# Designing a minibinder for a DUF4258 domain-containing protein

How does a small helical protein grip a surface that mixes greasy side chains with charged ones and exposed backbone? It must cover the nonpolar groups without stranding polar groups that would rather stay in water. That is the problem posed by our target, a DUF4258 domain-containing protein from Chloroflexota.

Target sequence: MVTAQAKQSIAAARRDLAFRAGCTEHEIIVAEVKAVEWPDSSLGRTESAGQRDSQPTPGYRLVLVAISREYEYHADENGRVVYCGRRRQG

Starting binder, 77 residues: SEEEEEEALAYLLKVDKKAGISASEYRRLIRIYRSLARKIMRSGTPITPLQRRILRLLMRLFKRFQKQNGYDDDDDD

Co-folded model of the target and the binder:
């Protein structure tokens, strides 16, 4: 379903987080996968520039966990991911 | 199994009531976390409500242990 369609993007996000957090991919939990339609190819980075110069881009909002921290990624359907930083602080 | 997850949750709630986390408790938390991570990865399905509750509790306890031992003073990178 959504997770199956998102496999490529999830794999890319998992690889990126493993390098960024200094852990292995098997220590990463995919806590949320939400299908979204981004306003353009910036994947919802909330920048003001360029928001109307391209087509809506189907993709995903991903929440990944590495031990004690949550991380957010925005993705398209083709495995391109954007690291959006730590989110849900406790 | 779901029974194992319920047992893990019960344990985590017990540890959560304490002010501190011992090294042996921490090692068990890591074991529970890794077991959960492996199960979720193998299943390829969305995290269940029970798994999410376990995960959030683990994250809270990990952060408590890290702060108690001076490993993590920051909220962000």
């Amino acid at each position: 379903m959504v997770t199956a369609q998102a496999k490529q993007s999830i794999a890319a996000a998992r690889r990126d987080l493993a390098f960024r957090a200094g852990c292995t991919e098997h220590e990463i939990i995919v806590a949320e996968v939400k299908a979204v339609e981004w306003p353009d190819s910036s994947l919802g980075r909330t920048e003001s520039a360029g928001q109307r110069d391209s087509q809506p881009t189907p993709g995903y909002r991903l929440v990944l966990v590495a031990i004690s921290r949550e991380y957010e990624y925005h993705a398209d359907e083709n495995g391109r991911v954007v690291y959006c930083g730590r989110r849900r602080q406790g | 199994s779901e029974e194992e997850e319920e047992e893990a949750l019960a344990y985590l709630l017990k540890v959560d009531k304490k002010a501190g986390i011992s090294a042996s408790e921490y090692r068990r938390l890591i074991r529970i976390y890794r077991s959960l991570a492996r199960k979720i990865m193998r299943s390829g399905t969305p995290i269940t409500p029970l798994q999410r509750r376990i995960l959030r509790l683990l994250m809270r306890l990990f952060k408590r242990f890290q702060k108690q031992n001076g490993y993590d003073d920051d909220d962000d990178d």

All structures and binding effects here are model predictions, and experiments might show something different.

The binder's second and third helices lie against the target's Ile29 and Val65 and the loop containing Ile67 and Ser68, while its acidic tail reaches the target's Arg86. Each candidate carries several edits to the binder and is compared with the template, the best design so far.

## Candidate 1

What happens with M41H, M59Y, D74Y and D75Q?

Prediction: Binding is much weaker, and the model cannot place the binder reliably. In the template, Met41 rests on the target's Arg14 and His26, and Met59 spans its Val65, Ser68, Arg69 and Glu70. Rigid rings may fit less well than flexible methionines. The two tail aspartates had little or no contact to lose.

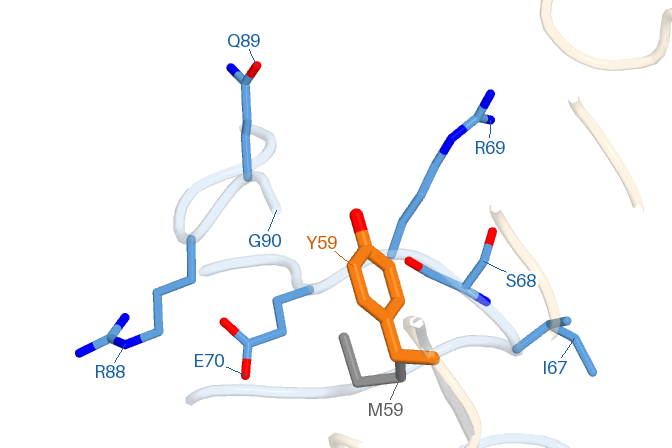
M59Y overlaid on the template's pose near the target's Ser68, Arg69 and Glu70, with the old side chain gray, the new one orange and target residues blue. Only one of the repeated predictions is pictured each time, with dashes for its possible hydrogen bonds; a bond that most other predictions lack is treated as absent in the text.

## Candidate 2

How do L55M, F62M and Q66R, all in the third helix, affect binding?

Prediction: Affinity is about unchanged, so the template stays. Met55 keeps leucine's contacts with the target's Ile29 and Val65 and adds Ala31. Met62 holds the target's Ile67 but loses Ser68, and Arg66 trades a hydrogen bond to that serine for a place near the like-charged Arg69. Gains and losses may cancel.

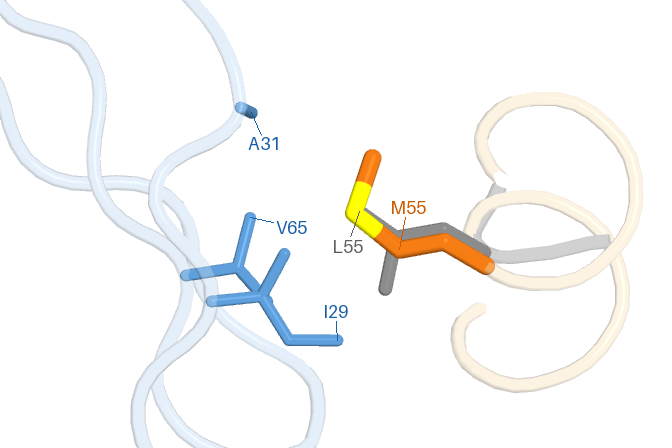
L55M with the target's Ile29, Ala31 and Val65.

## Candidate 3

What follows from Y33F, M41D and D77Y?

Prediction: Affinity is far lower, with no dependable pose. The binder's Tyr33 hydrogen-bonds to the target backbone at Glu27, Val65 and Ile67, and phenylalanine lacks the hydroxyl for this. The other edits put a charge in place of Met41 and remove the tail's salt bridge to the target's Arg86, so blame may be shared.

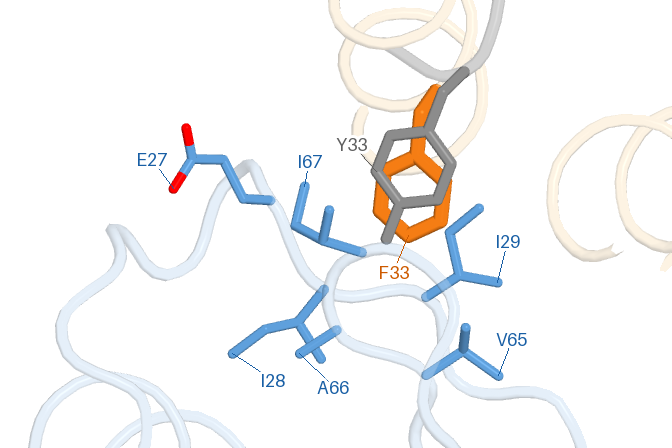
Y33F among the target's Glu27, Ile29, Val65 and Ile67.

## Candidate 4

And if we make R34F, F62D and D77N?

Prediction: These edits greatly impair binding and leave the pose uncertain. The binder gives up the charges that pair with the target's Glu27 and Arg86. Aspartate is also probably a poor substitute for the Phe62 ring against the target's nonpolar Ile67.

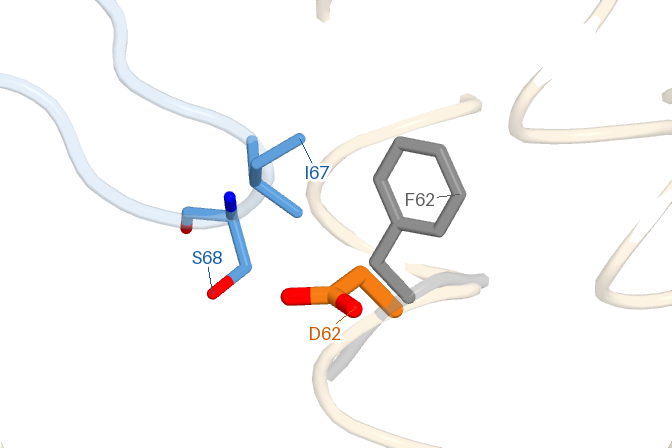
F62D overlaid on the template's pose beside the target's Ile67 and Ser68.

## Candidate 5

What do P46L, K63R and F65I do?

Prediction: Binding is stronger, and this becomes the template. In the loop between the contacting helices, Pro46 only grazed the target's Thr3, whereas leucine reaches its Val2 and Val33. Arg63 keeps lysine's packing on the target's Ser68, adds a hydrogen bond to its backbone, and lies against Arg69 despite their shared charge. Either edit could explain the gain. Binder position 65 makes no lasting contact before or after.

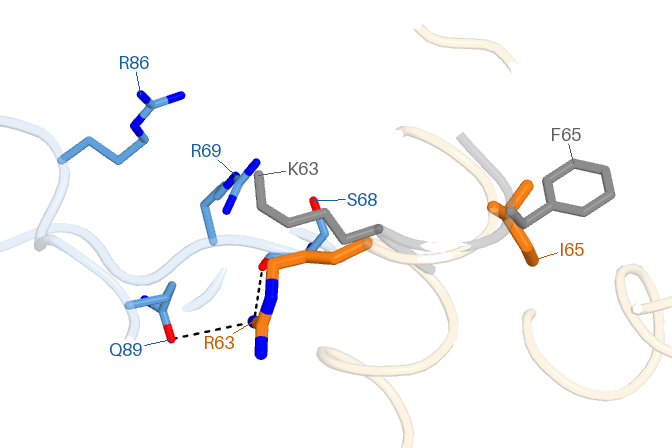
K63R and F65I, with the target's Ser68, Arg69, Arg86 and Gln89.

## Candidate 6

Where do A37S, M41I, L46E and R63G take us?

Prediction: Affinity is much lower, and no clear pose emerges. Polar groups replace Ala37, which sat on the target's Ile29, and Leu46, which sat on its valines. Glycine removes the Arg63 side chain altogether, and branched isoleucine may not reach the target's His26 as Met41 did.

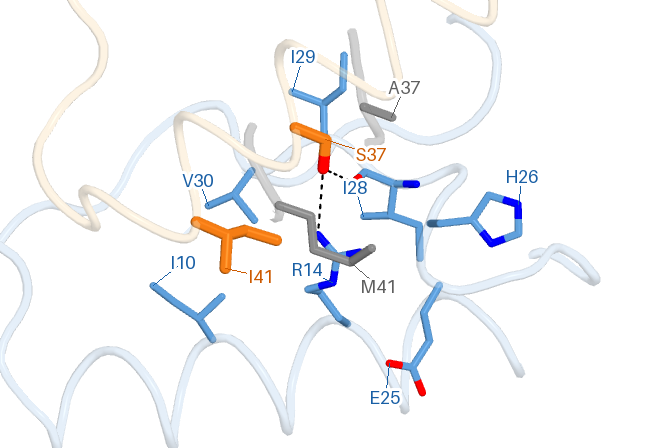
A37S and M41I near the target's Arg14, His26 and Ile29.

## Candidate 7

How does the binder fare with Y33W, R34H, M59S and R63N?

Prediction: Binding weakens sharply, with no trustworthy placement. Tryptophan is bulkier than Tyr33 and lacks its hydroxyl, while histidine, mostly neutral, is a poor partner for the target's Glu27. The shorter side chains at binder positions 59 and 63 probably cover less around the target's Ser68.

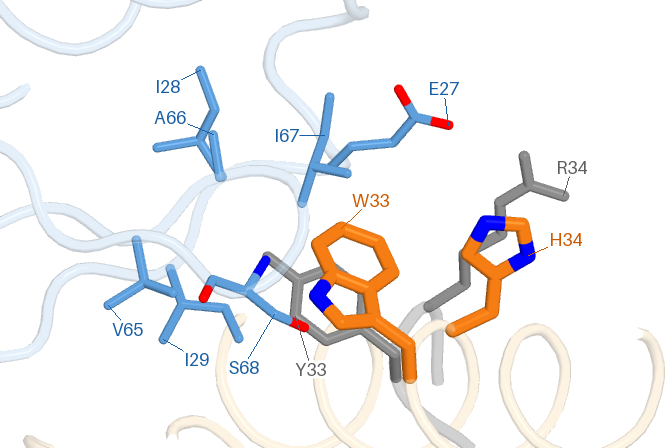
Y33W and R34H beside the target's Glu27, Ile29 and Ile67.

## Candidate 8

What about Y33R, I47S and R52L?

Prediction: The combination strongly impairs binding, and the pose is unresolved. Arginine can donate hydrogen bonds, but it brings a charge between the target's Ile29 and Ile67. The other edits likely loosen both holds on the target's Ala31, namely packing by Ile47 and a backbone hydrogen bond from Arg52.

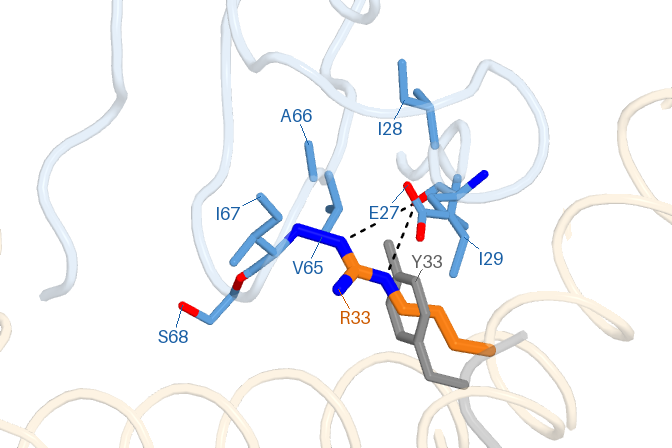
Y33R among the target's Glu27, Ile29, Val65 and Ile67.

## Candidate 9

What comes of M41V, L55F, F62L and R63I?

Prediction: Binding is far weaker, without a settled pose. All four new residues are nonpolar, but shape seems to matter too. Phenylalanine may crowd the target's Ile29 and Val65, while valine and leucine may fall short of its His26 and Ile67. Isoleucine cannot supply Arg63's hydrogen bond.

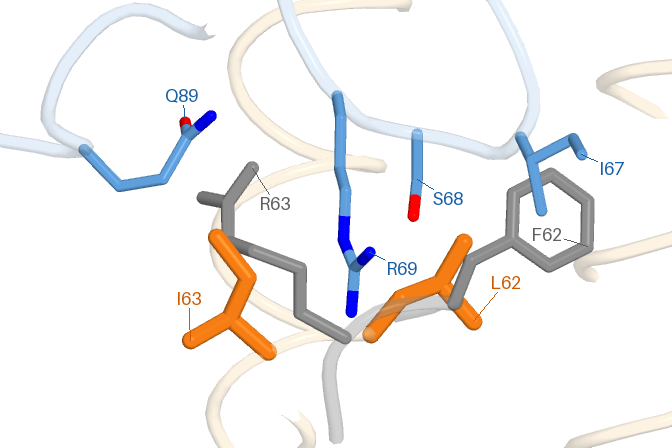
R63I and F62L near the target's Ile67, Ser68 and Arg69.

## Candidate 10

Do R34V, M41I, F62Y and R63Y change the picture?

Prediction: Affinity is again much lower, and the placement doubtful. Valine cannot form the salt bridge to the target's Glu27, and isoleucine alters the shape facing its His26. Two adjacent tyrosines may also fit awkwardly against the target's Ser68 loop.

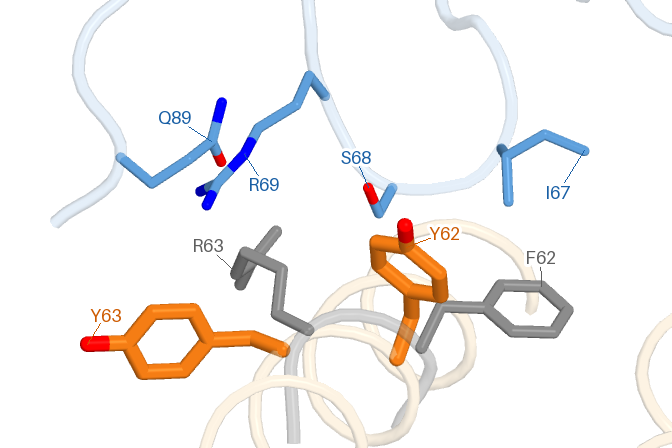
R63Y and F62Y overlaid on the template's pose by the target's Ile67, Ser68 and Arg69.

## Candidate 11

What should we expect from Y33F, R34G, L55I and R63L?

Prediction: They weaken binding greatly, leaving no reliable pose. The binder loses Tyr33's hydroxyl and the arginines that bond to the target's Glu27 and Ser68. That could outweigh any effect of moving the branch point at position 55.

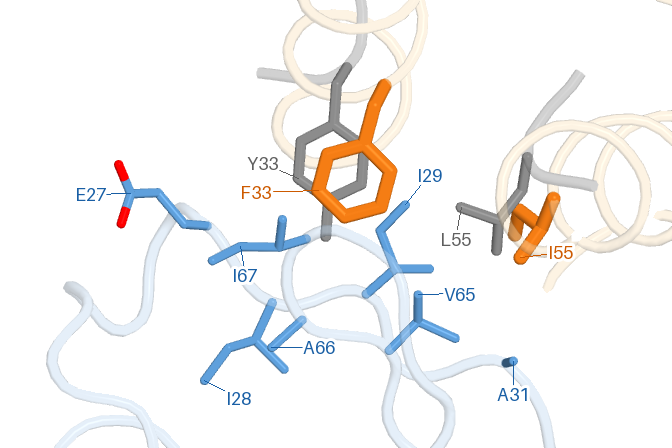
Y33F and L55I around the target's Ile29, Val65 and Ile67.

## Candidate 12

How do Y33W, L46F and R52A work out?

Prediction: Binding is much weaker, and the model settles on no arrangement. Larger rings must fit where Tyr33 met the target backbone and Leu46 met the target's Val2 and Val33. Alanine also removes the side chain that bonded to the target's Ala31.

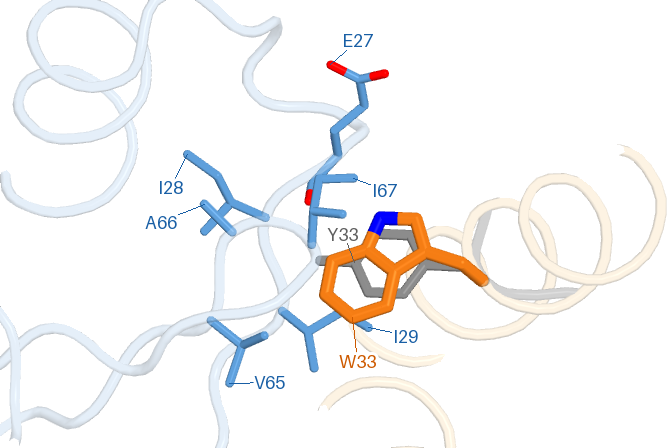
Y33W overlaid on the template's pose near the target's Glu27, Ile29 and Ile67.

## Candidate 13

What is the effect of L36V, L46M, I47L and R63L?

Prediction: Affinity falls steeply, and the pose is uncertain. The first three are mild swaps facing the target's Ile29, its Val2 and Val33, and its Ala31, respectively. Losing Arg63's hydrogen bond to the target's Ser68 may contribute, but the contacts do not explain so large a drop.

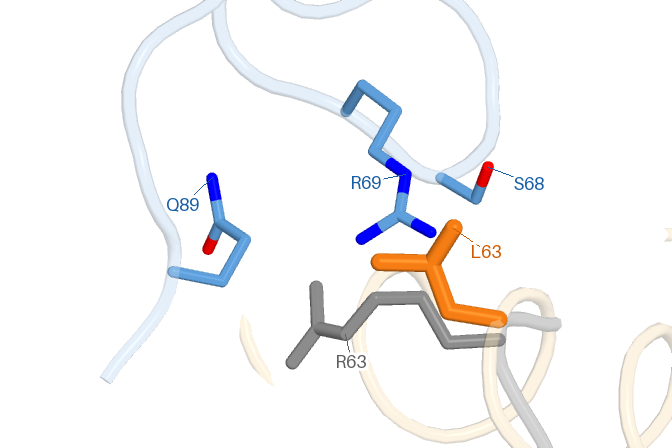
R63L overlaid on the template's pose beside the target's Ser68, Arg69 and Gln89.

## Candidate 14

Suppose we make Y33E, R34H, L46I and I47V?

Prediction: Binding is severely impaired, with no convincing pose. Glutamate replaces the ring with a negative charge near the target's Glu27, just as that residue loses its partner, the binder's Arg34. This plausibly matters more than the two modest loop edits.

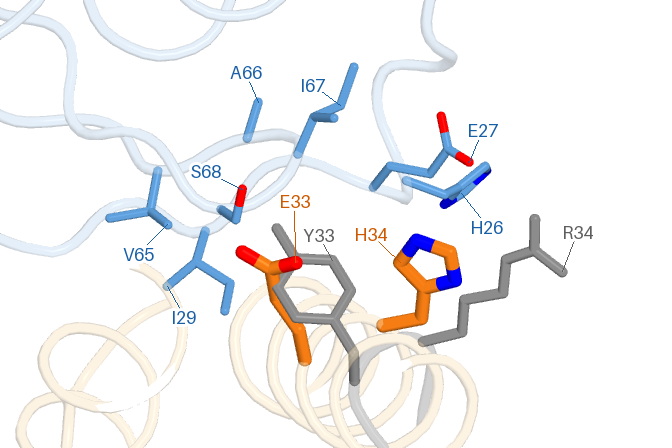
Y33E and R34H near the target's Glu27, Ile29 and Ile67.

## Candidate 15

What do M41N, I47P, Q66D and Y71R bring?

Prediction: Affinity is higher, and this is the new template. Where Met41 leaned on the target's His26, asparagine hydrogen-bonds to its Arg14 and the backbone of Ile28. A small neutral amide plausibly suits this polar spot, though its effect is not isolated. Pro47 still covers the target's Ala31, Asp66 gives up the hydrogen bond to its Ser68, and position 71 stays out of contact. The binder's Ile40 takes over from Leu36 on the target's Ile29, and Leu46 gains the target's Val30 and Glu32.

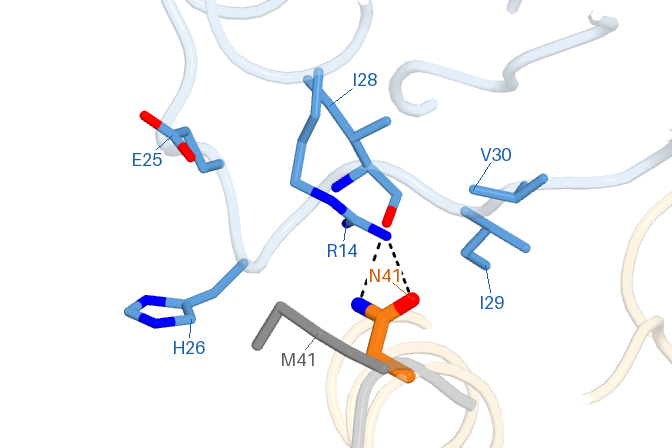
M41N with the target's Arg14, His26 and Ile28.

## Candidate 16

How does binding respond to R34N, G44A, L55G and D73S?

Prediction: It is far weaker. Asn34 hardly reaches the target's Glu27, and Gly55 leaves leucine's place on its Ile29 and Val65 empty. Ala44 loses glycine's backbone hydrogen bond to the target's Thr3, and Ser73 loses a salt bridge to its Arg86. Any of these losses could contribute.

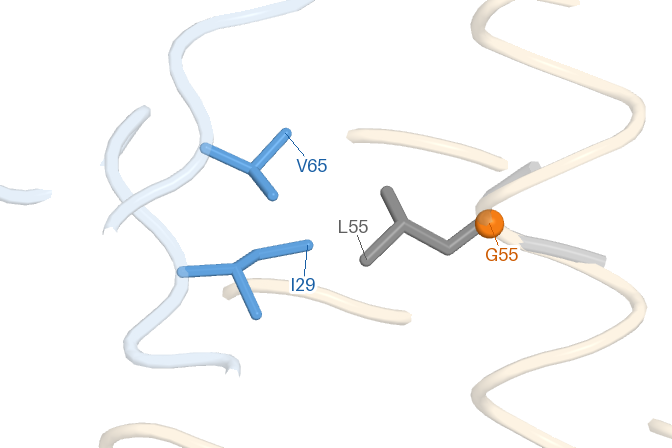
L55G opposite the target's Ile29 and Val65.

## Candidate 17

What results from R52Q, M59I and F62R?

Prediction: Binding is essentially the same, so the template stands. Gln52 loses the hydrogen bond to the target's Ala31, and Ile59 keeps its Val65, Ser68 and Glu70 but not Arg69. Arg62 bonds to the backbone of the target's Ile67, though it sits near the positive Arg69. The pose shifts, with the binder's Arg63 leaving the target's Ser68 and Tyr33 gaining packing, so the changes may offset each other.

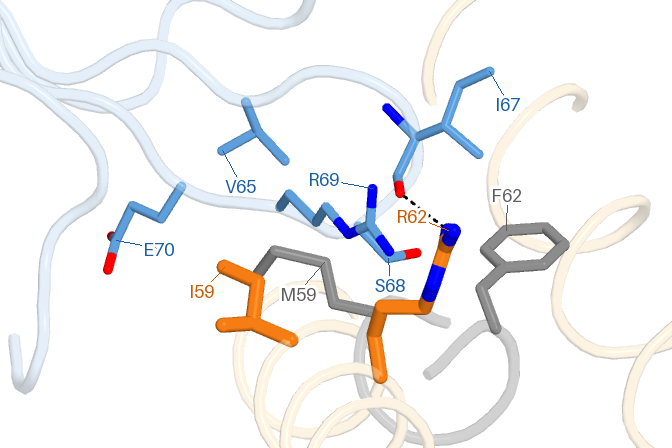
M59I and F62R with the target's Val65, Ile67, Ser68, Arg69 and Glu70.

## What this target wants

The best design is candidate 15, which also carries the edits of candidate 5. Its predicted binding is far stronger than the starting design's, and its interface is modelled with confidence.

Final sequence: SEEEEEEALAYLLKVDKKAGISASEYRRLIRIYRSLARKINRSGTLPTPLQRRILRLLMRLFRRIDKQNGRDDDDDD

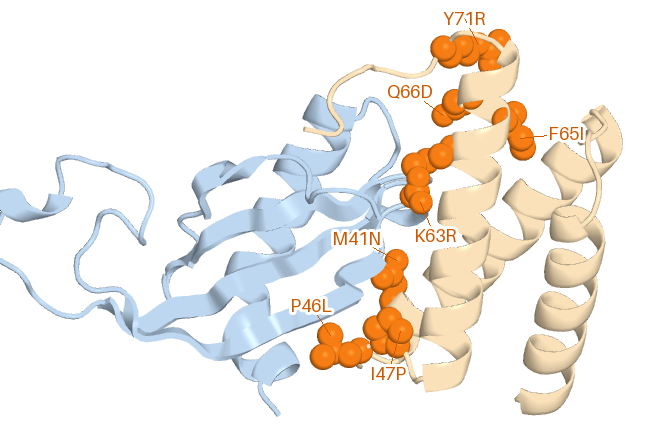
The final complex, with the target pale blue, the binder pale orange and side chains that differ from the start as orange spheres.

The predictions favor a nonpolar center. The binder's Ala37, Ile40, Leu55 and Met59 cover the target's Ile29 and Val65, while Leu46 and Pro47 cover its Val30 to Glu32. Methionine at 55 and isoleucine at 59 appear tolerable, as do methionine and arginine in place of Phe62.

Around that center, they favor well-placed polar groups on the binder: Tyr33 and Arg63 for the target's backbone, Arg34 for its Glu27, Asn41 for its Arg14 and Ile28, Gly44 for its Thr3, and tail aspartates for its Arg86.

They argue against replacing Tyr33 or Arg34, stripping the positive side chain from position 63, or putting glycine or a ring at 55. Every candidate that did so has much weaker predicted binding, although each carried other edits too, so no single position is proven responsible.